# Nanobody substitutions at a helical surface of a DUF1844 protein

A surface that mixes charged, polar and oily side chains poses a problem for a binder, which must cover the nonpolar patches without burying the neighboring polar groups unpaired. The site considered here is such a surface, mostly helical, with glutamates and glutamines lying among leucines, valines and a phenylalanine. The target is a DUF1844 domain-containing protein from a Candidatus Bathyarchaeota archaeon, possibly a single domain of it, and the binder is a nanobody (VHH). All structures and outcomes below are computed predictions, and none is an experimental measurement.

Target sequence: MSDPSGQPVELLQLDIEEILQFFISVTSTKSVLYLGANLTADQEPNKDLEKARISIDTTRMLVETLKPLISKEEAKQLNEVVSNLQLAYVKEAD

Starting nanobody: QVQLVESGGGLVQAEGSLRLSCLVSGDLGFAYLLGWYRQAPGKQREFVARITHLDITSYADSVRGRFTISKDNSKKTLYLQMGSLQPEDTAVYYCRLIKGGSYWGQGTQVTVSS

Here is the predicted structure of the unmutated complex.
């Protein structure tokens, strides 16, 4: 993983595990934002439960795809992230 | 523009400990991965540990149980607590940020003597 080039398609130079982890980070963050959270003082609330559902489901599918490539301990952590997002969705949907 | 500056490397006896730091300057924003990689002489750079902005951690098998990655958001600092160090941990350690693209620090040398 040493590529000094810094090119316009830099994501394509990442290994698939790194890509999946990054996308999990993005979709789990979108999930939290769509549930109405503010992650920084500058961030606008963007509550949207329909998109929250979509982003949570996407996060779950990405985690399932990543599991064969990671340790059982990391898989447990990611399962907890998904479970917590699903619980938060239920709480916001009522 | 993001810059990463590592510190905390040095010479340590086998079974010793070190704590590496990486100061991140610039905007981190949201949805990023921070991590540590290392490169021993004549070898390719290899993954050591990673932490997401949600504190999800990953470790290479060779360091699991001995190294702990963490971060301090208020100080924009990434840490690697390295314990039970062995000569094979000798390498230049690099801080990395993945946020759309990839950014690297300059590296800090860790030397573990037997």
């Amino acid at each position: 993983m040493s590529d000094p080039s810094g090119q316009p398609v830099e994501l394509l130079q990442l290994d698939i595990e790194e890509i999946l982890q990054f996308f999990i980070s993005v979709t789990s963050t979108k999930s939290v934002l769509y549930l109405g959270a503010n992650l920084t003082a500058d961030q606008e609330p963007n509550k949207d439960l329909e998109k929250a559902r979509i982003s949570i489901d996407t996060t779950r599918m990405l985690v399932e795809t990543l599991k064969p490539l990671i340790s059982k301990e990391e898989a447990k952590q990611l399962n907890e992230v998904v479970s917590n997002l699903q619980l938060a969705y239920v709480k916001e949907a009522d | 523009q993001v810059q990463l500056v590592e510190s905390g490397g040095g010479l340590v006896q086998a079974e010793g400990s070190l704590r590496l730091s990486c100061l991140v300057s610039g905007d981190l924003g949201f949805a990023y991965l921070l991590g540590w990689y290392r490169q021993a002489p004549g070898k390719q750079r290899e993954f050591v540990a990673r932490i997401t902005h949600l504190d999800i951690t990953s470790y290479a098998d060779s360091v699991r149980g001995r190294f702990t990655i963490s971060k301090d958001n208020s100080k924009k600092t990434l840490y690697l607590q390295m314990g039970s160090l062995q000569p094979e941990d000798t390498a230049v350690y690099y801080c990395r940020l993945i946020k759309g693209g990839s950014y690297w620090g300059q590296g800090t040398q860790v030397t573990v003597s037997s």

Residues are numbered sequentially along each chain, without an antibody numbering scheme. Substitutions are always in the binder, and each variant is made from, and compared with, the best design so far.

In the starting model, CDR1 lies against target Gln21, Phe22, Val26 and Thr29. CDR2 reaches target Ser25 and the helix bearing Glu74, Gln77, Leu78 and Val81, while CDR3 touches target Leu14 and Phe22. Binder Tyr37 and Arg96 both engage target Glu18.

## A31Q/S58K

Ala31 in CDR1 rests on target Val26, and Ser58 in CDR2 hydrogen-bonds to target Gln21 and Glu74. With glutamine and lysine in their places, the variant ranks lower and is discarded. No reliable pose emerges. Both replacements are longer, flexible and polar, and may fit poorly, but their effects cannot be separated.

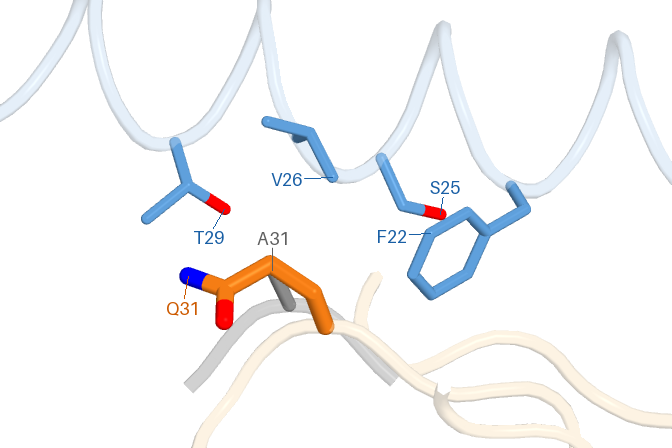
A31Q near target Phe22, Ser25, Val26 and Thr29, with the old side chain in gray, the new one in orange and target residues in blue. These views use one predicted model apiece and draw its polar contacts as dashes; the text goes by what most predictions agree on, which may be fewer bonds.

## K99V

Lys99 in CDR3 only grazes target Phe22. Replacing it with valine is computed to be unfavorable, and the binder cannot be placed with confidence. So marginal a contact does not explain the result, although a β-branched residue could alter the shape of the loop.

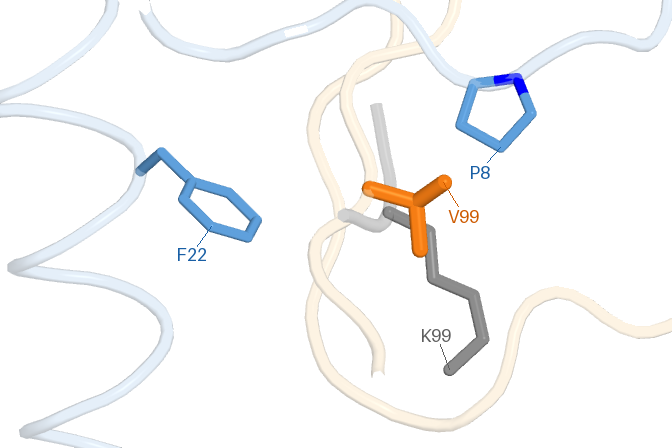
K99V with target Pro8 and Phe22.

## R96D/S102D

In CDR3, Arg96 forms a salt bridge with target Glu18, and Ser102 sits at the edge of target Glu10. Predicted affinity decreases when both become aspartate, and the binding mode is uncertain. Charge repulsion is a plausible cause, since each new carboxylate occupies a position that faced a glutamate.

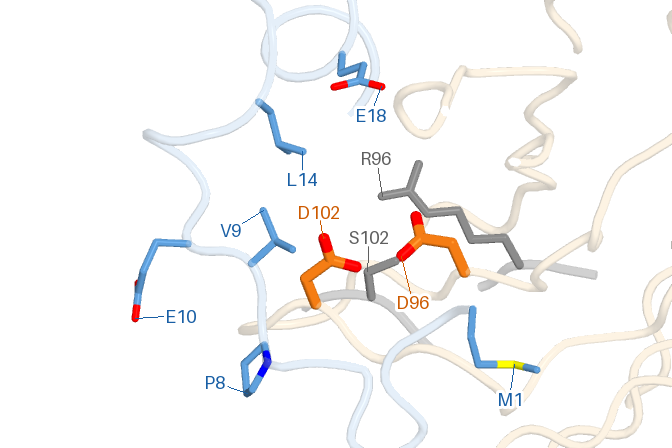
R96D/S102D with target residues including Glu10, Leu14 and Glu18.

## R50N/I56V

Both substitutions shorten CDR2 side chains. Arg50 lightly touches target Glu18 and Gln21, while Ile56 lies against target Gln77, Leu78 and Val81. The variant is inferior by the score and yields no dependable pose. It gives up both a positive charge near an acid and some nonpolar surface, and this comparison alone cannot say which matters.

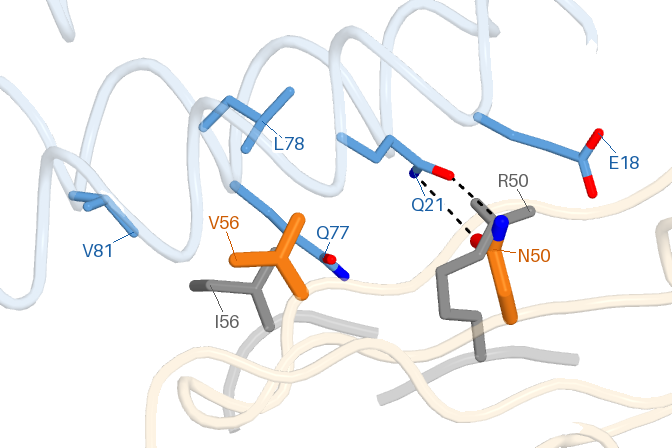
R50N/I56V with target Glu18, Gln21, Gln77, Leu78 and Val81.

## A31L/L33P

Within CDR1, Ala31 contacts target Val26, and Leu33 covers target Gln21 and Phe22. The leucine and proline variant ranks lower, with no trustworthy placement on the target. Leucine may be too large at position 31, or proline, which lacks an amide hydrogen, may disturb the backbone at 33.

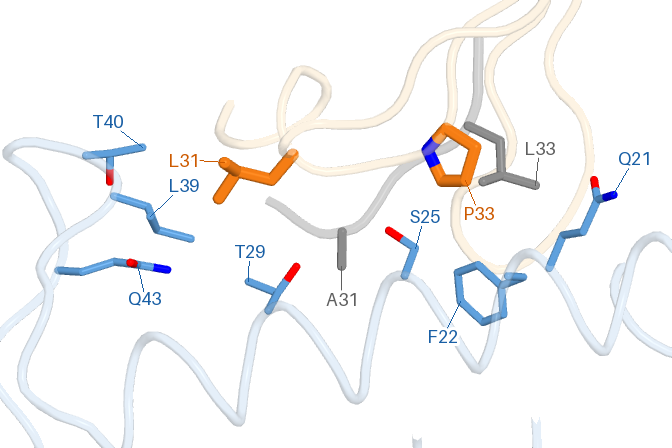
A31L/L33P with target residues including Gln21, Phe22, Ser25 and Thr29.

## A31V/I56V

Valine replaces both Ala31, which touches target Val26, and Ile56, which touches target Gln77, Leu78 and Val81. The modelled interface improves, and this becomes the best design so far.

Val31 now contacts target Phe22, Ser25, Val26 and Thr29, while Val56 keeps Gln77 and Leu78 but loses Val81. The pose shifts: binder Ser102 packs against target Val9 and forms a backbone-to-backbone hydrogen bond with it, and binder Tyr103 meets target Pro8. A compact branched residue at 31 plausibly fills space that alanine leaves open, though neither substitution is tested alone.

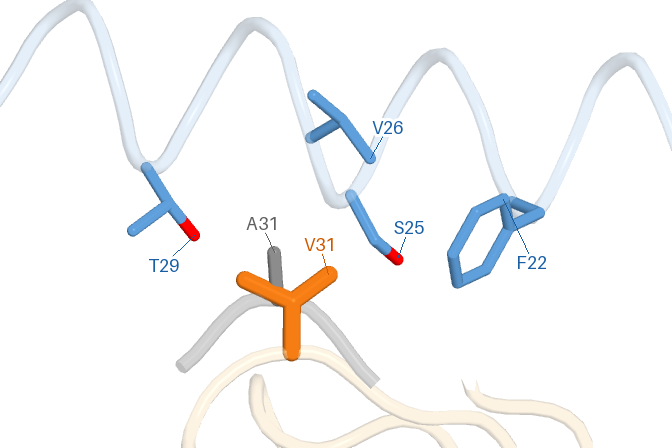
A31V with target Phe22, Ser25, Val26 and Thr29.

## R50S

In the shifted pose, binder Arg50 hydrogen-bonds to target Gln21. Predicted affinity decreases sharply with serine here, and no convincing pose remains. Serine probably lacks the reach and charge suited to this polar patch beside target Glu18. The same deficit could account for the earlier R50N/I56V result.

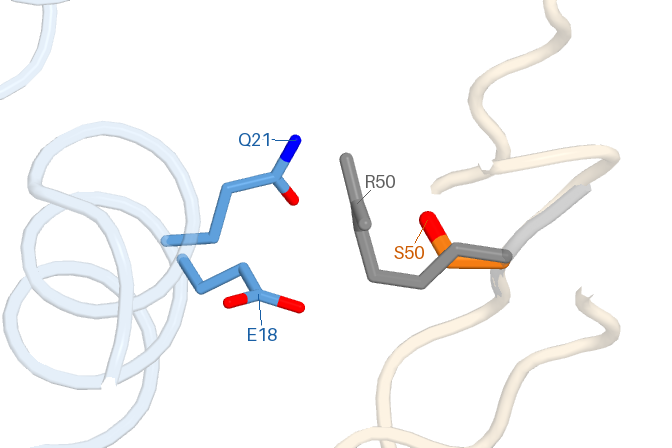
R50S with target Glu18 and Gln21.

## L54F

Leu54 in CDR2 makes only glancing contact with target Ser28 and Val81. The phenylalanine variant is inferior by the score, even though its ring packs against target Ser25 and Val81. The contacts do not explain the decline, and added packing evidently need not mean a better fit.

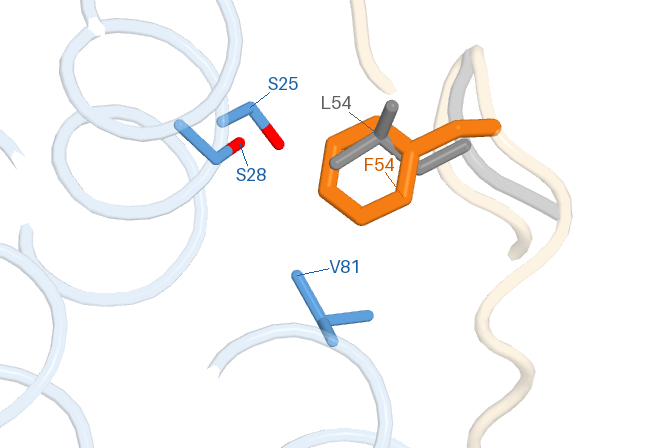
L54F with target Ser25, Ser28 and Val81.

## F30V

Phe30 in CDR1 now lies on target loop residues Leu39 and Thr40. With valine, the design ranks about the same, and the change is not carried forward. Val30 retains only Leu39, while binder Arg64 gains a hydrogen bond to target Ser71. An aromatic ring therefore seems dispensable at this position.

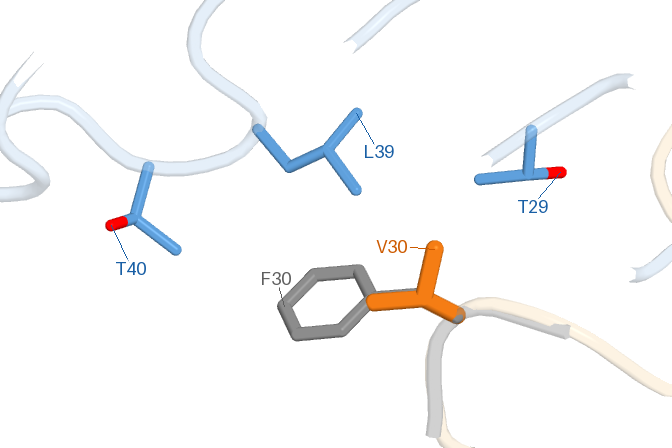
F30V with target Thr29, Leu39 and Thr40.

## L33Q/G101Q/Y103D

Binder Leu33 covers target Gln21 and Phe22, Gly101 brushes target Val9, and Tyr103 rests on target Pro8. When they become glutamine, glutamine and aspartate, the modelled interface deteriorates.

Gln33 keeps both neighbors and adds a hydrogen bond to the backbone of target Gln21. Gln101 merely skims target Gln7 and Glu10, and Asp103 has no persistent partner. The pose moves, and binder Ser102 loses its hydrogen bond and packing with target Val9. Loosening of this CDR3 edge may outweigh the new bond, but no single substitution can be blamed.

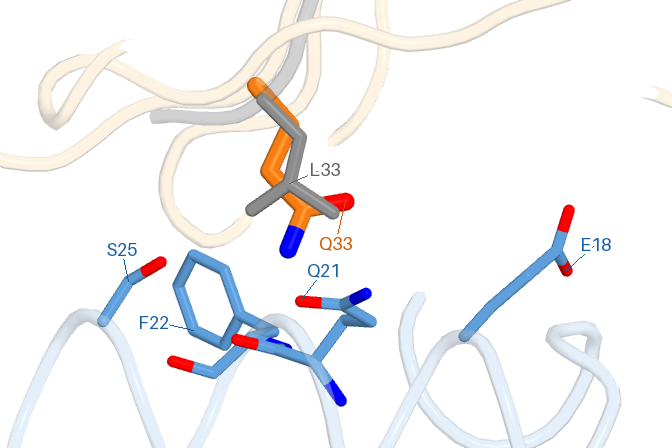
L33Q with target Glu18, Gln21, Phe22 and Ser25.

## F30L/L33P

In CDR1, Phe30 contacts target Leu39 and Thr40, and Leu33 contacts target Gln21 and Phe22. Introducing leucine and proline, respectively, is computed to be unfavorable.

Leu30 makes no lasting contact, and Pro33 sits on target Phe22 and Ser25. Binder Val31 loses its packing on target Ser25 and Val26, as does binder His53 on Ser25. The gains are a backbone hydrogen bond from Val31 to target Ser25, packing of binder Tyr32 on target Phe22, and a salt bridge from binder Arg50 to target Glu74. These apparently do not compensate for the disturbed fit of CDR1.

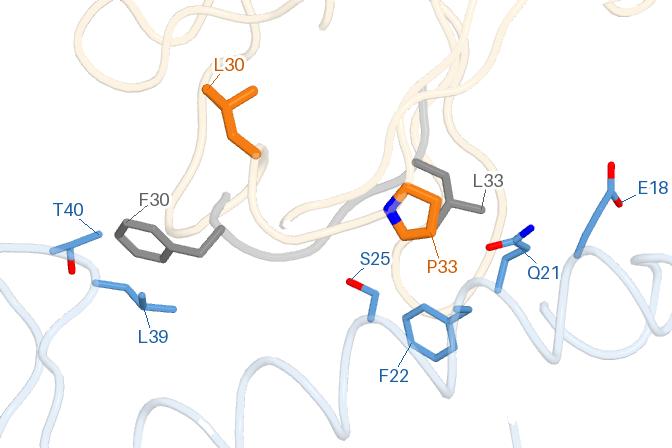
F30L/L33P with target residues including Gln21, Phe22, Ser25, Leu39 and Thr40.

## F30Y/L33G

Tyrosine replaces binder Phe30 beside target Leu39 and Thr40, and glycine replaces binder Leu33 over target Gln21 and Phe22. The variant ranks lower. Tyr30 preserves both loop contacts, whereas Gly33 no longer holds onto the target. Uncovering Phe22 is the likelier cost, although the pair is not separated.

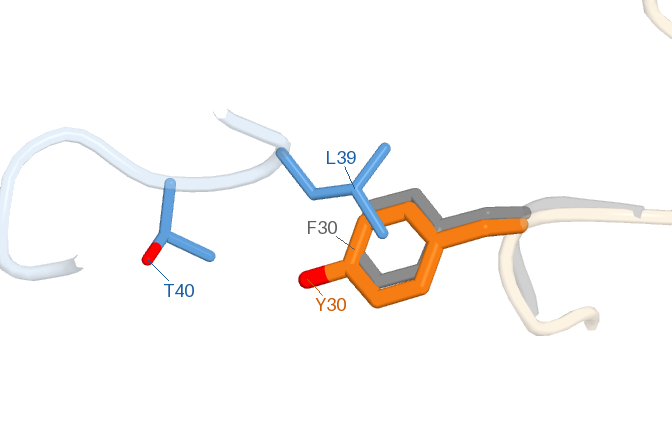
F30Y with target Leu39 and Thr40.

## G100F

Gly100 in CDR3 lies just within reach of target Val9, Leu11 and Phe22. The phenylalanine variant is far inferior by the score and has no well-defined pose. Despite the hydrophobic neighbors, there may be no room for a ring, or the loop may need a backbone conformation that favors glycine.

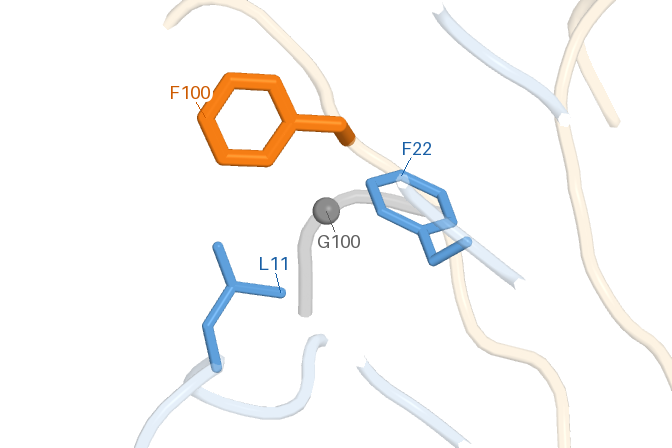
G100F with target Leu11 and Phe22.

## S58Y

Ser58 in CDR2 hydrogen-bonds to target Glu74. With tyrosine here, predicted affinity increases, and the substitution is carried forward.

Tyr58 packs against target Gln21, Ile70 and Glu74. Binder Arg50 and Arg64 gain salt bridges to target Glu18 and Glu74, respectively, and the backbone of binder Tyr59 hydrogen-bonds to Glu74. Binder Ser102 loses its packing on target Val9. The broad, rigid ring probably fills space between the helices and settles the surrounding polar pairs, which the flexible lysine tried earlier may be unable to do.

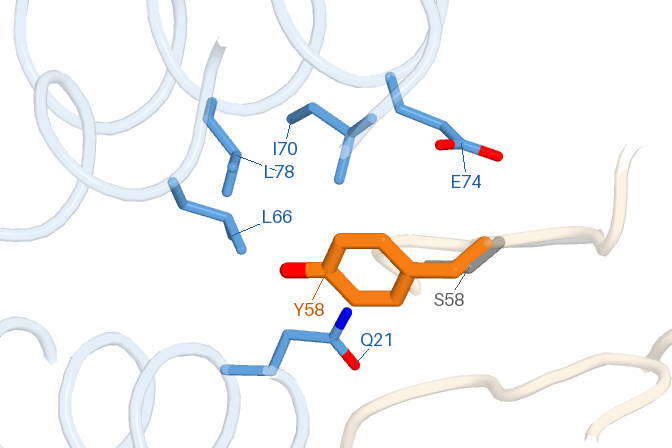
S58Y with target Gln21, Leu66, Ile70, Glu74 and Leu78.

## S102W

Binder Ser102 has no consistent target partner at this stage. Changing it to tryptophan is computed to be unfavorable. The indole reaches target Asp3 and Glu10, but these acidic residues near the chain terminus probably offer little reward for so large a nonpolar group.

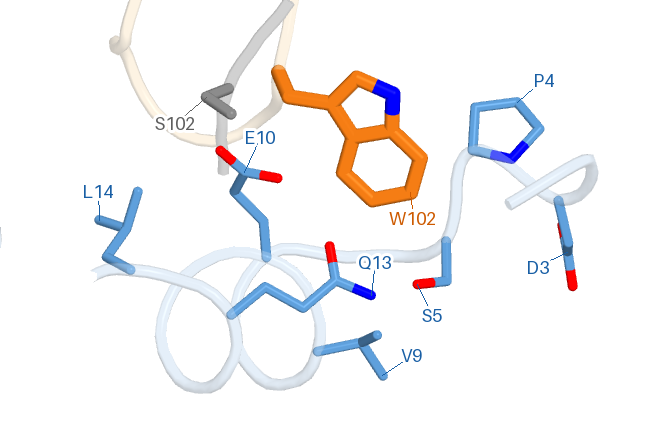
S102W with target residues including Asp3, Val9 and Glu10.

## I98G

Ile98 in CDR3 is seated against target Leu14, Glu18 and Phe22. When glycine replaces it, the modelled interface deteriorates severely. The pose changes, leaving Gly98 in faint contact with target Ala37 and Asn38. This suggests that the side chain is a hydrophobic anchor that helps position the binder.

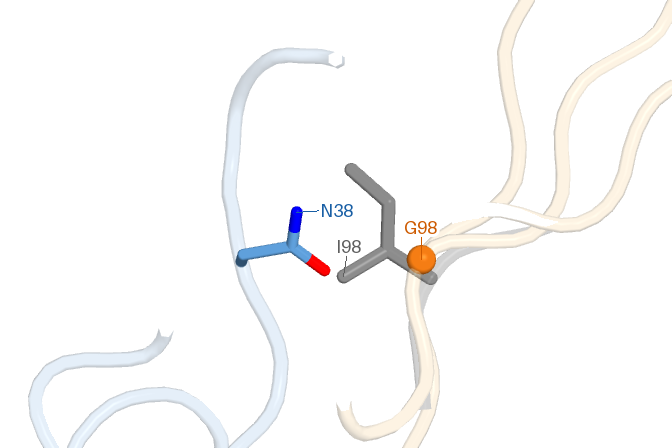
I98G with target Asn38, the earlier binder being superimposed on the variant's pose.

## H53N

His53 in CDR2 packs against target Ser25 and hydrogen-bonds to target Thr29. The asparagine variant is superior by the score and becomes the best design so far. Asn53 hydrogen-bonds to both residues, and binder Val31 regains packing on target Phe22. Histidine also bonds to both in the starting model, so the advantage may lie in the smaller amide reaching the two hydroxyls with less crowding.

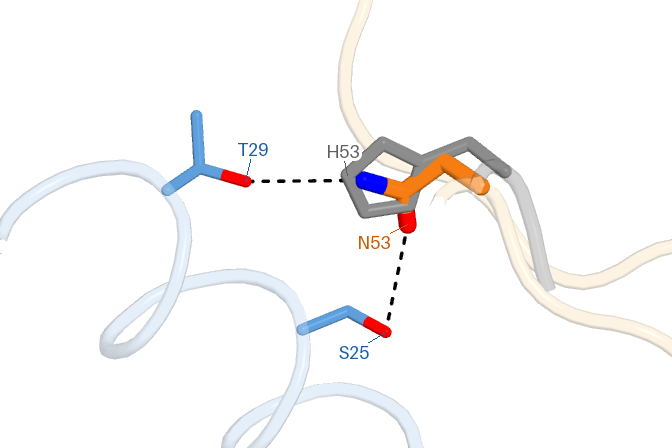
H53N with target Ser25 and Thr29.

## F30I/I98F/G101Y

Binder Phe30 rests on target Leu39 and Thr40, Ile98 contacts target Leu14 and Phe22, and Gly101 grazes target Val9 and Glu10. With isoleucine, phenylalanine and tyrosine, respectively, the variant ranks higher, and all three are kept.

Ile30 preserves the loop contacts, Phe98 spans target Glu10, Leu11, Leu14 and Phe22, and Tyr101 lies against Glu10. Binder Leu33 trades target Gln21 for Glu18, binder Arg50 also packs on Glu18, and binder Leu54 meets target Ser25. Fuller coverage of the hydrophobic patch by Phe98 is a plausible explanation, but the gain belongs to the three substitutions together.

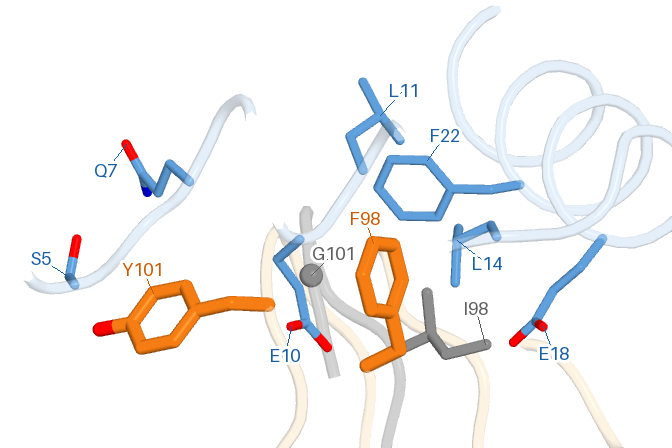
I98F/G101Y with target residues including Glu10, Leu11, Leu14, Glu18 and Phe22.

## The resulting design

The best design overall carries F30I/A31V/H53N/I56V/S58Y/I98F/G101Y. It ranks far higher than the starting nanobody, and its interface is predicted with confidence.

Final nanobody: QVQLVESGGGLVQAEGSLRLSCLVSGDLGIVYLLGWYRQAPGKQREFVARITNLDVTYYADSVRGRFTISKDNSKKTLYLQMGSLQPEDTAVYYCRLFKGYSYWGQGTQVTVSS

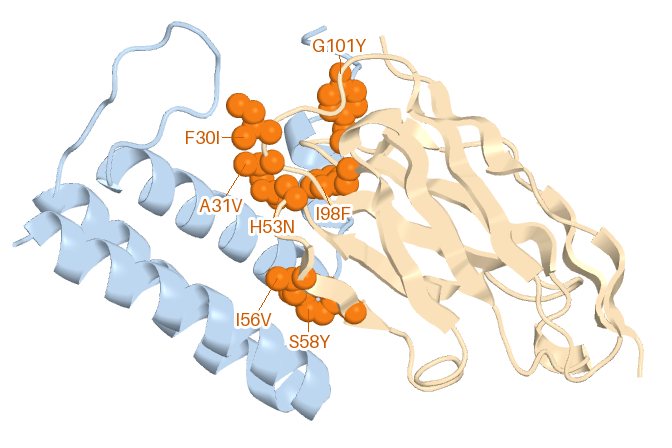
The whole final complex, with the target in pale blue, the binder in pale orange and side chains that differ from the start as orange spheres.

## What the predictions favor at this site

The predictions favor nonpolar cover for the target patch formed by Leu11, Leu14, Phe22 and Val26. The binder supplies it with a substantial hydrophobic residue at 98, a compact valine at 31 and a leucine at 33. Tyrosine is preferred at binder position 58, where it finally contacts target Gln21, Leu66, Ile70 and Glu74. At the margins, binder Val56 suffices against target Gln77 and Leu78, and position 30 accepts branched aliphatic residues as well as phenylalanine beside target Leu39.

The target's polar groups call for matched partners. Binder Arg50 and Arg96 form salt bridges with target Glu18, supported by a hydrogen bond from Tyr37, while binder Arg64 and the Tyr59 backbone engage target Glu74. A small amide at binder position 53 suits target Ser25 and Thr29, and binder Thr57 and Ser102 hydrogen-bond to target Gln77 and Glu10, respectively.

The predictions disfavor shortening binder Arg50, removing the side chain at 98, placing valine at 99, or adding large rings at 54, 100 or 102. With less certainty, because these changes come only in combinations, they also argue against replacing binder Leu33, putting long side chains at 31, and introducing acidic residues into CDR3 opposite the target's glutamates.